The starting design is a 78-residue helical minibinder that lies against probable glutathione S-transferase 7 from Caenorhabditis elegans, mainly through its fourth helix.

Target sequence: MVHYKVSYFPIRGAGEIARQILAYAGQDFEDNRIPKEEWPAVKPSTPFGQLPLLEVDGKVLAQSHAIARYLARQFGINGKCAWEEAQVNSVADQFKDYLNEVRPYFMVKMGFAEGDLDALAKDVFLPGFKKHYGFFANFLKSAGSGYLVGDSLTFVDLLVAQHTADLLAANAALLDEFPQFKAHQEKVHSNANIKKWLETRPVTPF

Starting binder: SRLPPAVKRFIRKIRAGQPITDEEYFEIFDYAEKSEILEPETRRRVKRIRKKYKRGKKEQAAEQLRAFAYFYFQGALN

The two are predicted to dock like this:
């Protein structure tokens, strides 16, 4: 029996995708939530000085999207063919670009950086959100399935749905311009294994 | 390190979604601004969040402090 361990901070953040892929697969895993004060002692032993990590029978993999691609391939949610896999990877990379673009806003919102939150919401977050959700909307329309790529759930649906859920929790009106993403989030989070994970995971503010 | 009961209570209230009073926020500001487990720049940032709290950006600052405290101090509940 393969032993999976996900190591991250006690928040959703970049660690959540690995947890959700494993939960989707019905796969037991160790959910290792490293408190911030313990992180300096752990950091030197990590491949890139960063979390998350995935351990598979003790072998360590770093980088959240590499972890997601590895797990998605193991559990059959990385695309049904080479072309769909390439499209899934394209959306995943664009989602990372989106998160990087809006990161200054979220860093200030969470108290991790200094800045003018109202200005960042107006000048950074809203333009980035509208631009990239517009790109993802084209993928939903093109697939015509309720998923971002192909006719079944892939790990990019998990990525986007969790972020959509976080946005809805912060400001429900934000998705009024993108009702298809309210529907997408509901569809993805209605999966029985995902729903169970969402109901039983630790409650965290982000 | 060992955290004061006020900090532990604050984290539990965040987890439970319970209302947090002005006095409870100021207890966390007071602790965090003097906390030895935070870097000096981080303590200065907490001081600026308190200023926002007092000067009419109260809910933004409250959200910032809840997220900050949860991330930096949650380990004390273990």
């Amino acid at each position: 029996m393969v032993h999976y361990k996900v190591s991250y901070f006690p928040i959703r953040g970049a660690g959540e995708i690995a947890r959700q892929i494993l939960a989707y697969a019905g796969q037991d895993f160790e959910d290792n939530r490293i408190p911030k004060e313990e992180w300096p002692a752990v950091k030197p032993s990590t491949p890139f000085g960063q979390l998350p990590l995935l351990e598979v029978d003790g072998k360590v993999l770093a980088q959240s999207h590499a972890i997601a691609r590895y797990l998605a391939r193991q559990f059959g949610i990385n695309g049904k063919c080479a072309w769909e896999e390439a499209q899934v990877n394209s959306v995943a990379d664009q989602f990372k670009d989106y998160l990087n673009e809006v990161r200054p806003y979220f860093m200030v919102k969470m108290g991790f950086a200094e800045g003018d939150l109202d200005a960042l919401a107006k000048d950074v977050f809203l333009p980035g959100f509208k631009k990239h959700y517009g790109f993802f909307a084209n993928f939903l329309k093109s697939a015509g399935s309720g998923y971002l790529v192909g006719d079944s759930l892939t790990f990019v649906d998990l990525l986007v749905a969790q972020h959509t859920a976080d946005l809805l929790a912060a400001n429900a009106a934000l998705l009024d311009e993108f009702p298809q993403f309210k529907a997408h989030q509901e569809k993805v989070h209605s999966n029985a294994n995902i729903k169970k994970w969402l109901e039983t995971r630790p409650v965290t503010p982000f | 390190s060992r955290l004061p009961p006020a900090v532990k209570r604050f984290i539990r209230k965040i987890r439970a979604g319970q209302p947090i009073t002005d006095e409870e926020y100021f207890e966390i500001f007071d602790y965090a601004e003097k906390s030895e487990i935070l870097e000096p720049e981080t303590r200065r940032r907490v001081k600026r969040i308190r200023k926002k709290y007092k000067r009419g950006k109260k809910e933004q600052a409250a959200e910032q402090l809840r997220a900050f405290a949860y991330f930096y101090f949650q380990g004390a509940l273990n």

All structures and binding effects described here are computed predictions, not experimental findings.

On binder helix 4, Q60, E63, Q64, A67 and F68 follow the target from V108 to D118. Binder Y70 lies against target I11, T204 and P205, and binder F71 sits among target F9, I11, K36, F112 and F206. From helix 3, binder R45, R48 and K52 reach the target loop spanning F112 to G115.

## Round 1: G17Q+A67N+A76L

Relative to the start, predicted binding improves with G17Q+A67N+A76L. Binder N67 keeps alanine's contacts with target M110 and F206, and its amide adds a hydrogen bond to the backbone of target K109. In the binder's loops, Q17 reaches target V203, and L76 rests on target E37, which alanine only grazed. Binder Y70 loses target I11. Any of the substitutions could be responsible, and all three enter the parent sequence, the design on which the next round builds.

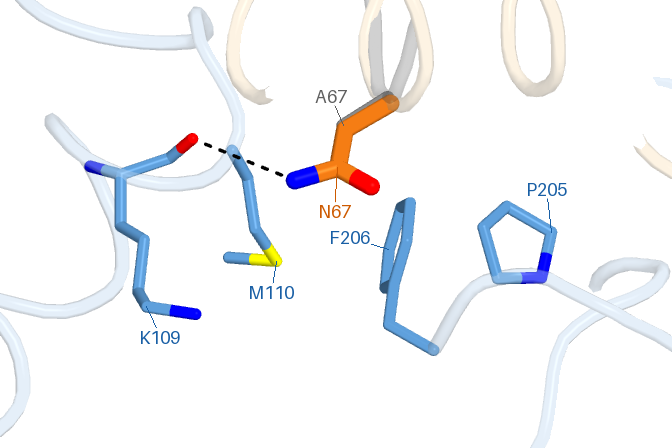
A67N beside target K109, M110, P205 and F206, with the old side chain gray, the new one orange and target residues blue. Throughout, dashed lines are the polar contacts of just the one model drawn; the text counts only contacts that most of the models share.

## Round 2: I28V

Adding I28V should make binding tighter. Neither residue at this helix 2 position keeps contact with the target, so the contacts do not explain the gain. V28 is carried forward.

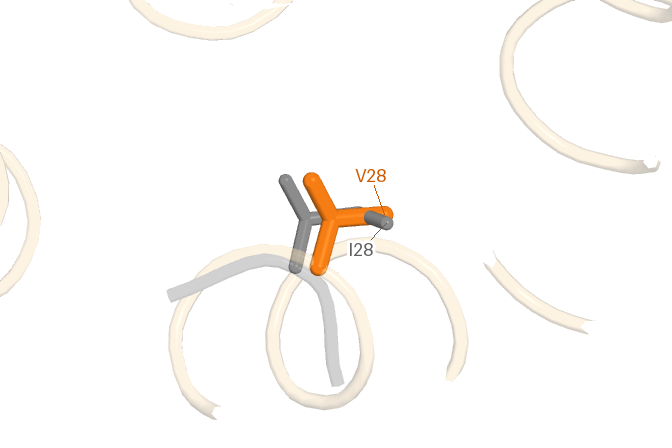
I28V, with no target residue near enough to draw.

## Round 3: K52H

K52H and the parent sequence are predicted to be about equivalent. Histidine gives up the lysine's hydrogen bond to the backbone of target G115, while binder K57 gains a salt bridge to target D116. The lost bond may be worth little, or the new bridge may offset it. K52 stays.

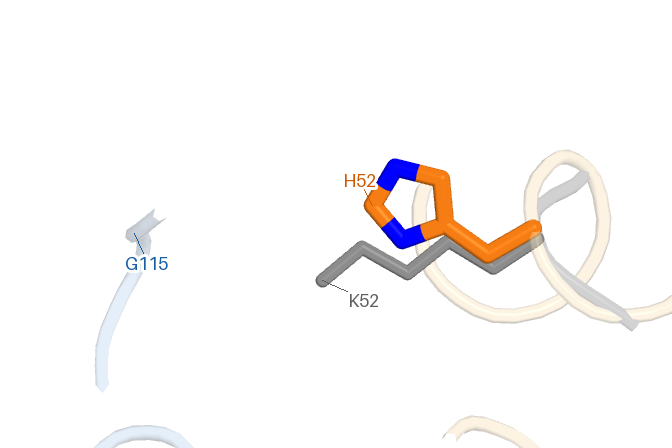
K52H with target G115.

## Round 4: Y70M

Y70M is computed to be strongly unfavorable. The tyrosine covers target T204 and P205, whereas methionine holds only P205. Binder I14, Q64 and Q74 also lose their packing against target P205, K109 and P10, respectively. A broad, rigid ring probably seats this part of the binder better than a flexible chain does, and Y70 is retained.

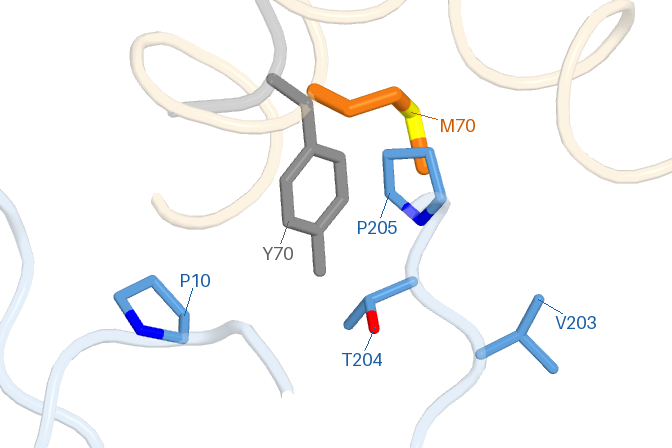
Y70M with target P10, V203, T204 and P205.

## Round 5: R15Y+Q60W+F71W

With R15Y+Q60W+F71W, modelled binding deteriorates sharply from that of the parent sequence. Binder position 15 only brushes target V203, before and after. Binder W60 keeps target L117 but trades a hydrogen bond to D118 for packing on Y105, while binder W71 lacks phenylalanine's contacts with target I11 and F206. Helix 3 also loses contacts with target F112 and G115. This round cannot apportion the blame, and none of the three is kept.

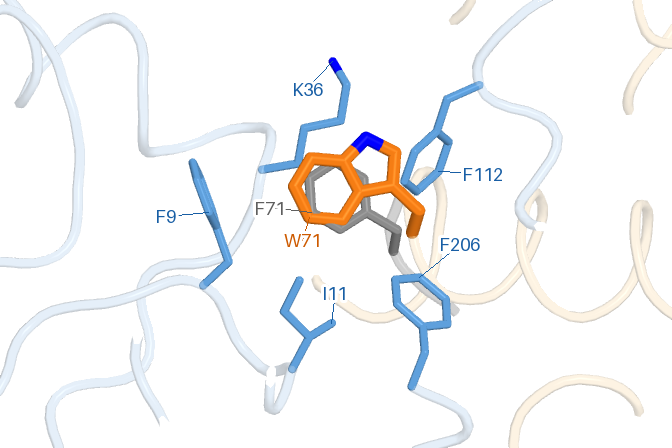
F71W with target F9, I11, K36, F112 and F206.

## Round 6: L76Y

Introducing L76Y should leave binding much the same. Tyrosine leans on target E37 as leucine does, and binder R45 gains a hydrogen bond to the backbone of target F112. Either bulky side chain seems adequate in this binder loop, and L76 remains.

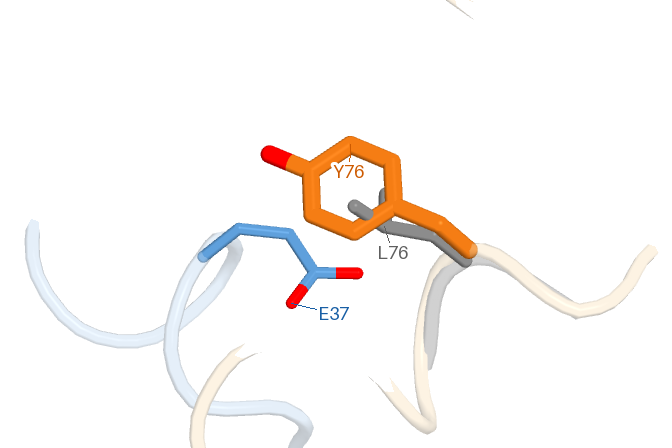
L76Y with target E37.

## Round 7: Q64V

Against the parent sequence, Q64V is predicted to bind more strongly. Valine keeps the packing on target K109 but gives up glutamine's contact with G111 and its hydrogen bond to the V108 backbone. Binder F68 now settles against target G111. Perhaps that hydrogen bond scarcely repaid the cost of stripping water from the amide, so a compact nonpolar group serves better. V64 joins the parent sequence.

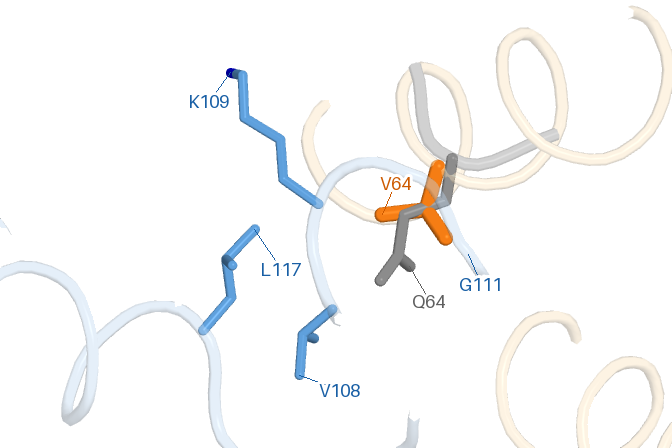
Q64V with target V108, K109, G111 and L117.

## Round 8: K57R+F71K+L76Y

The prediction for K57R+F71K+L76Y is strongly unfavorable. In the parent sequence, K57 pairs with target D116 and D118, F71 fills a largely nonpolar pocket, and L76 meets target E37. The variant cannot be placed reliably, so its contacts are unknown. Burying a charge at binder position 71 is the likeliest problem, since K57R conserves charge and L76Y was tolerated alone, but that is an inference. All three are dropped.

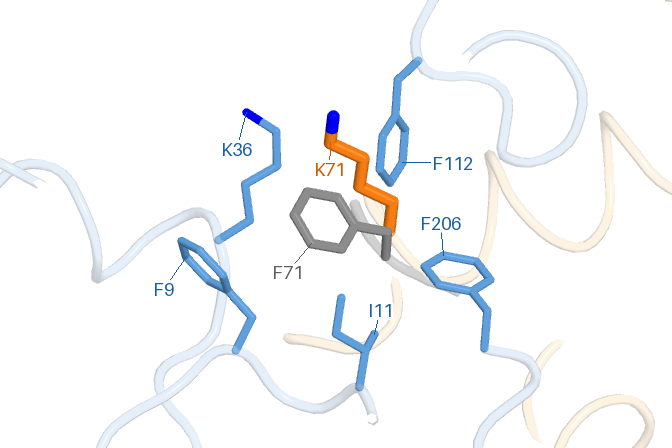
F71K with target F9, I11, K36, F112 and F206.

## Round 9: G75S

Predicted binding falls far below that of the parent sequence with G75S. Glycine only skims target P35 and E37, while serine packs against the first and hydrogen bonds to the second. However, binder F71 loses target F206, and binder R45 loses its packing on target F112 and A113. The loop just after helix 4 may need glycine's small size or backbone freedom to let the rest seat properly. G75 stays.

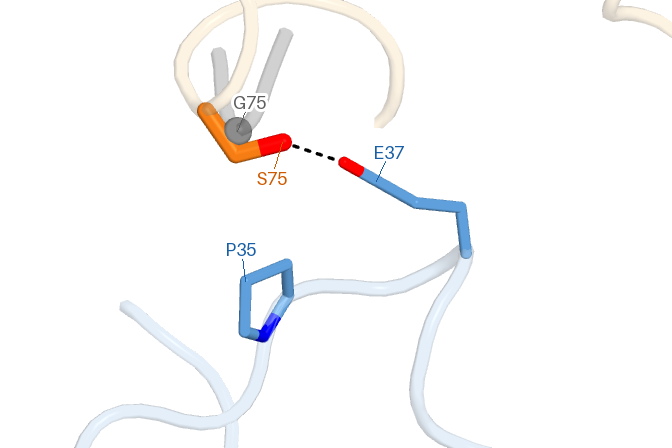
G75S with target P35 and E37.

## Round 10: F71E

Putting F71E into the binder should make binding much weaker. The phenyl ring sits among target F9, I11, K36, F112 and F206, and with glutamate no dependable bound arrangement emerges. A carboxylate is presumably too costly to bury there, even near target K36. This single substitution supports the suspicion about charge in round 8, and F71 is retained.

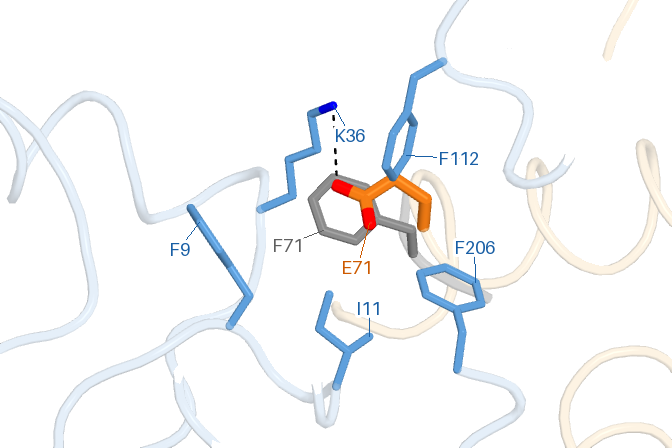
F71E with target F9, I11, K36, F112 and F206.

## Round 11: F68I

Compared with the parent sequence, F68I gives slightly stronger predicted binding. Both side chains rest on target G111. Binder R45 shifts its packing from target F112 to G111 and hydrogen bonds to the A113 backbone, while binder E39 gains a salt bridge to target K36. The smaller side chain may give its neighbors room to adjust. I68 is carried forward.

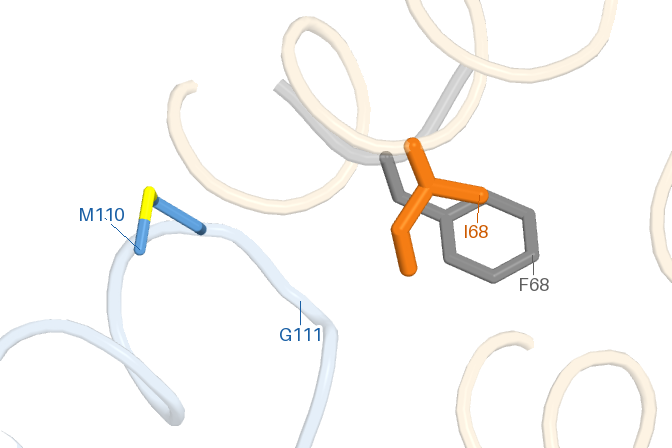
F68I with target M110 and G111.

## Round 12: F71W

F71W alone has essentially no computed effect on binding. Tryptophan touches the same target residues as phenylalanine. Binder Y70 gains contacts with target P10 and I11, while binder E39 loses its bridge to target K36. The pocket apparently accepts a larger aromatic ring, so the loss in round 5 more likely reflects the accompanying substitutions or the different parent sequence. F71 stays.

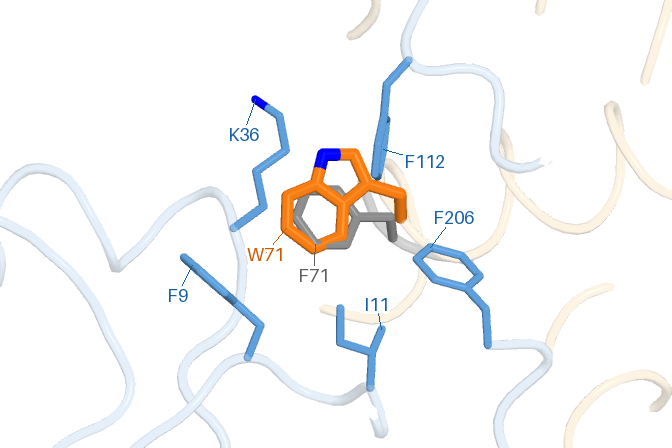
F71W with target F9, I11, K36, F112 and F206.

## Round 13: I68L

Modelled binding holds roughly steady with I68L. Leucine covers target G111 as its isomer does. The contacts that binder E39 and R45 gained in round 11 disappear, while binder K52 and K57 form salt bridges to target E114 and D116, respectively. These exchanges may cancel out, and I68 remains.

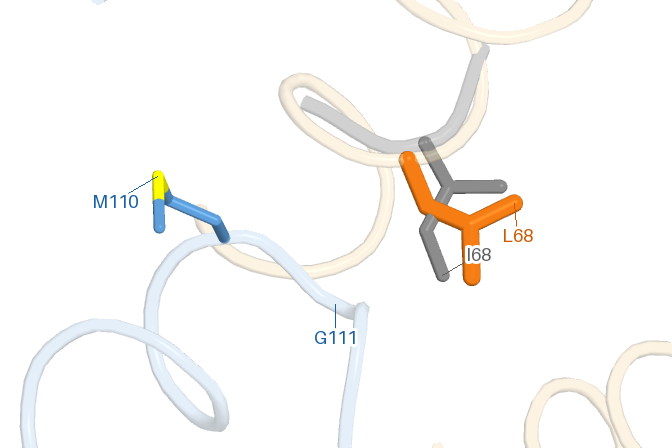
I68L with target M110 and G111.

## Round 14: Q17I+K57H+I68N

Adding Q17I+K57H+I68N is expected to weaken binding greatly. In the parent sequence, these positions meet target V203, D118 and G111, respectively, but the variant's placement is too uncertain to interpret. Histidine, being mostly neutral, is a poor salt bridge partner, and asparagine puts a polar group where nonpolar ones have served. Neither effect is isolated, and Q17I could also contribute. None is kept.

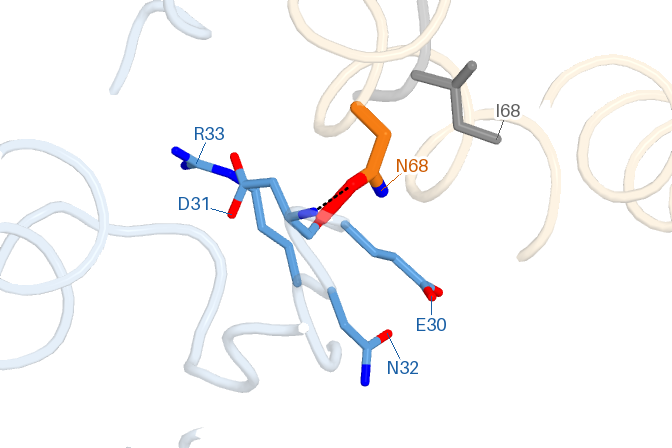
I68N, with the old binder laid onto the new pose, beside target E30, D31, N32 and R33.

## Round 15: Y70W

Y70W is predicted to be on a par with the parent sequence. Tryptophan preserves the packing on target T204 and P205 and adds a hydrogen bond to the P10 backbone, while binder F71 loses target I11. Taken with Y70M, this suggests that the site wants an aromatic face. Y70 is retained.

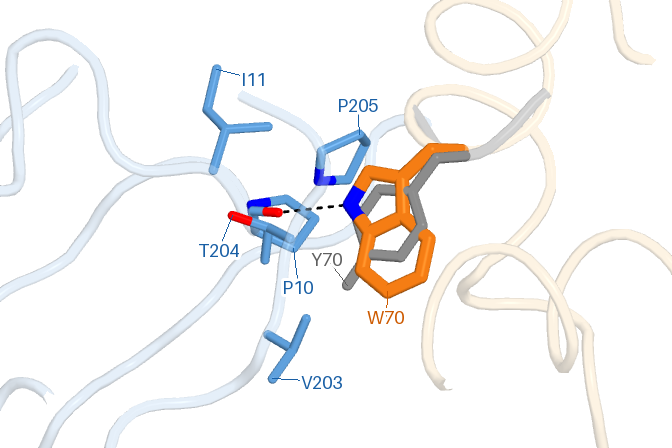
Y70W with target P10, I11, V203, T204 and P205.

## The resulting design

The best design is the one from round 11, which carries G17Q+I28V+Q64V+A67N+F68I+A76L. It is predicted to bind far better than the start, and its interface is modelled with confidence.

Final binder: SRLPPAVKRFIRKIRAQQPITDEEYFEVFDYAEKSEILEPETRRRVKRIRKKYKRGKKEQAAEVLRNIAYFYFQGLLN

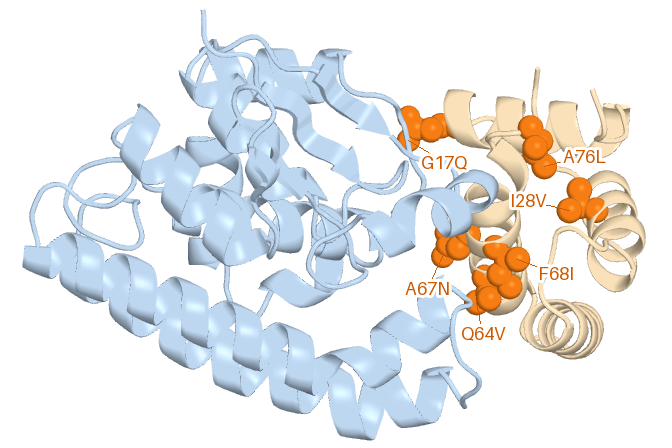
The whole final complex, with the target pale blue, the binder pale orange and the side chains that differ from the start as orange spheres.

## What this target wants

The predictions favor an interface carried by helix 4, with aromatic rings at binder positions 70 and 71. Phenylalanine or tryptophan at 71 fills the pocket formed by target F9, I11, K36, F112 and F206, while tyrosine or tryptophan at 70 covers target T204 and P205. Earlier in that helix, they favor valine at 64 against target K109 and a nonpolar residue at 68 against target G111, with isoleucine slightly ahead of phenylalanine and about level with leucine.

Binder Q17, N67 and L76 are favored as a group, and V28 helps without a steady target contact. Binder R45, R48 and K57 complement the target's acidic E114 and D118, although their individual worth is untested.

The predictions argue against charge at binder position 71, methionine at 70 and serine in place of G75. A new hydrogen bond is a poor guide by itself: G75S makes one and fares far worse, whereas Q64V gives one up and fares better. The favored designs keep the aromatic pair seated, with compact nonpolar packing alongside.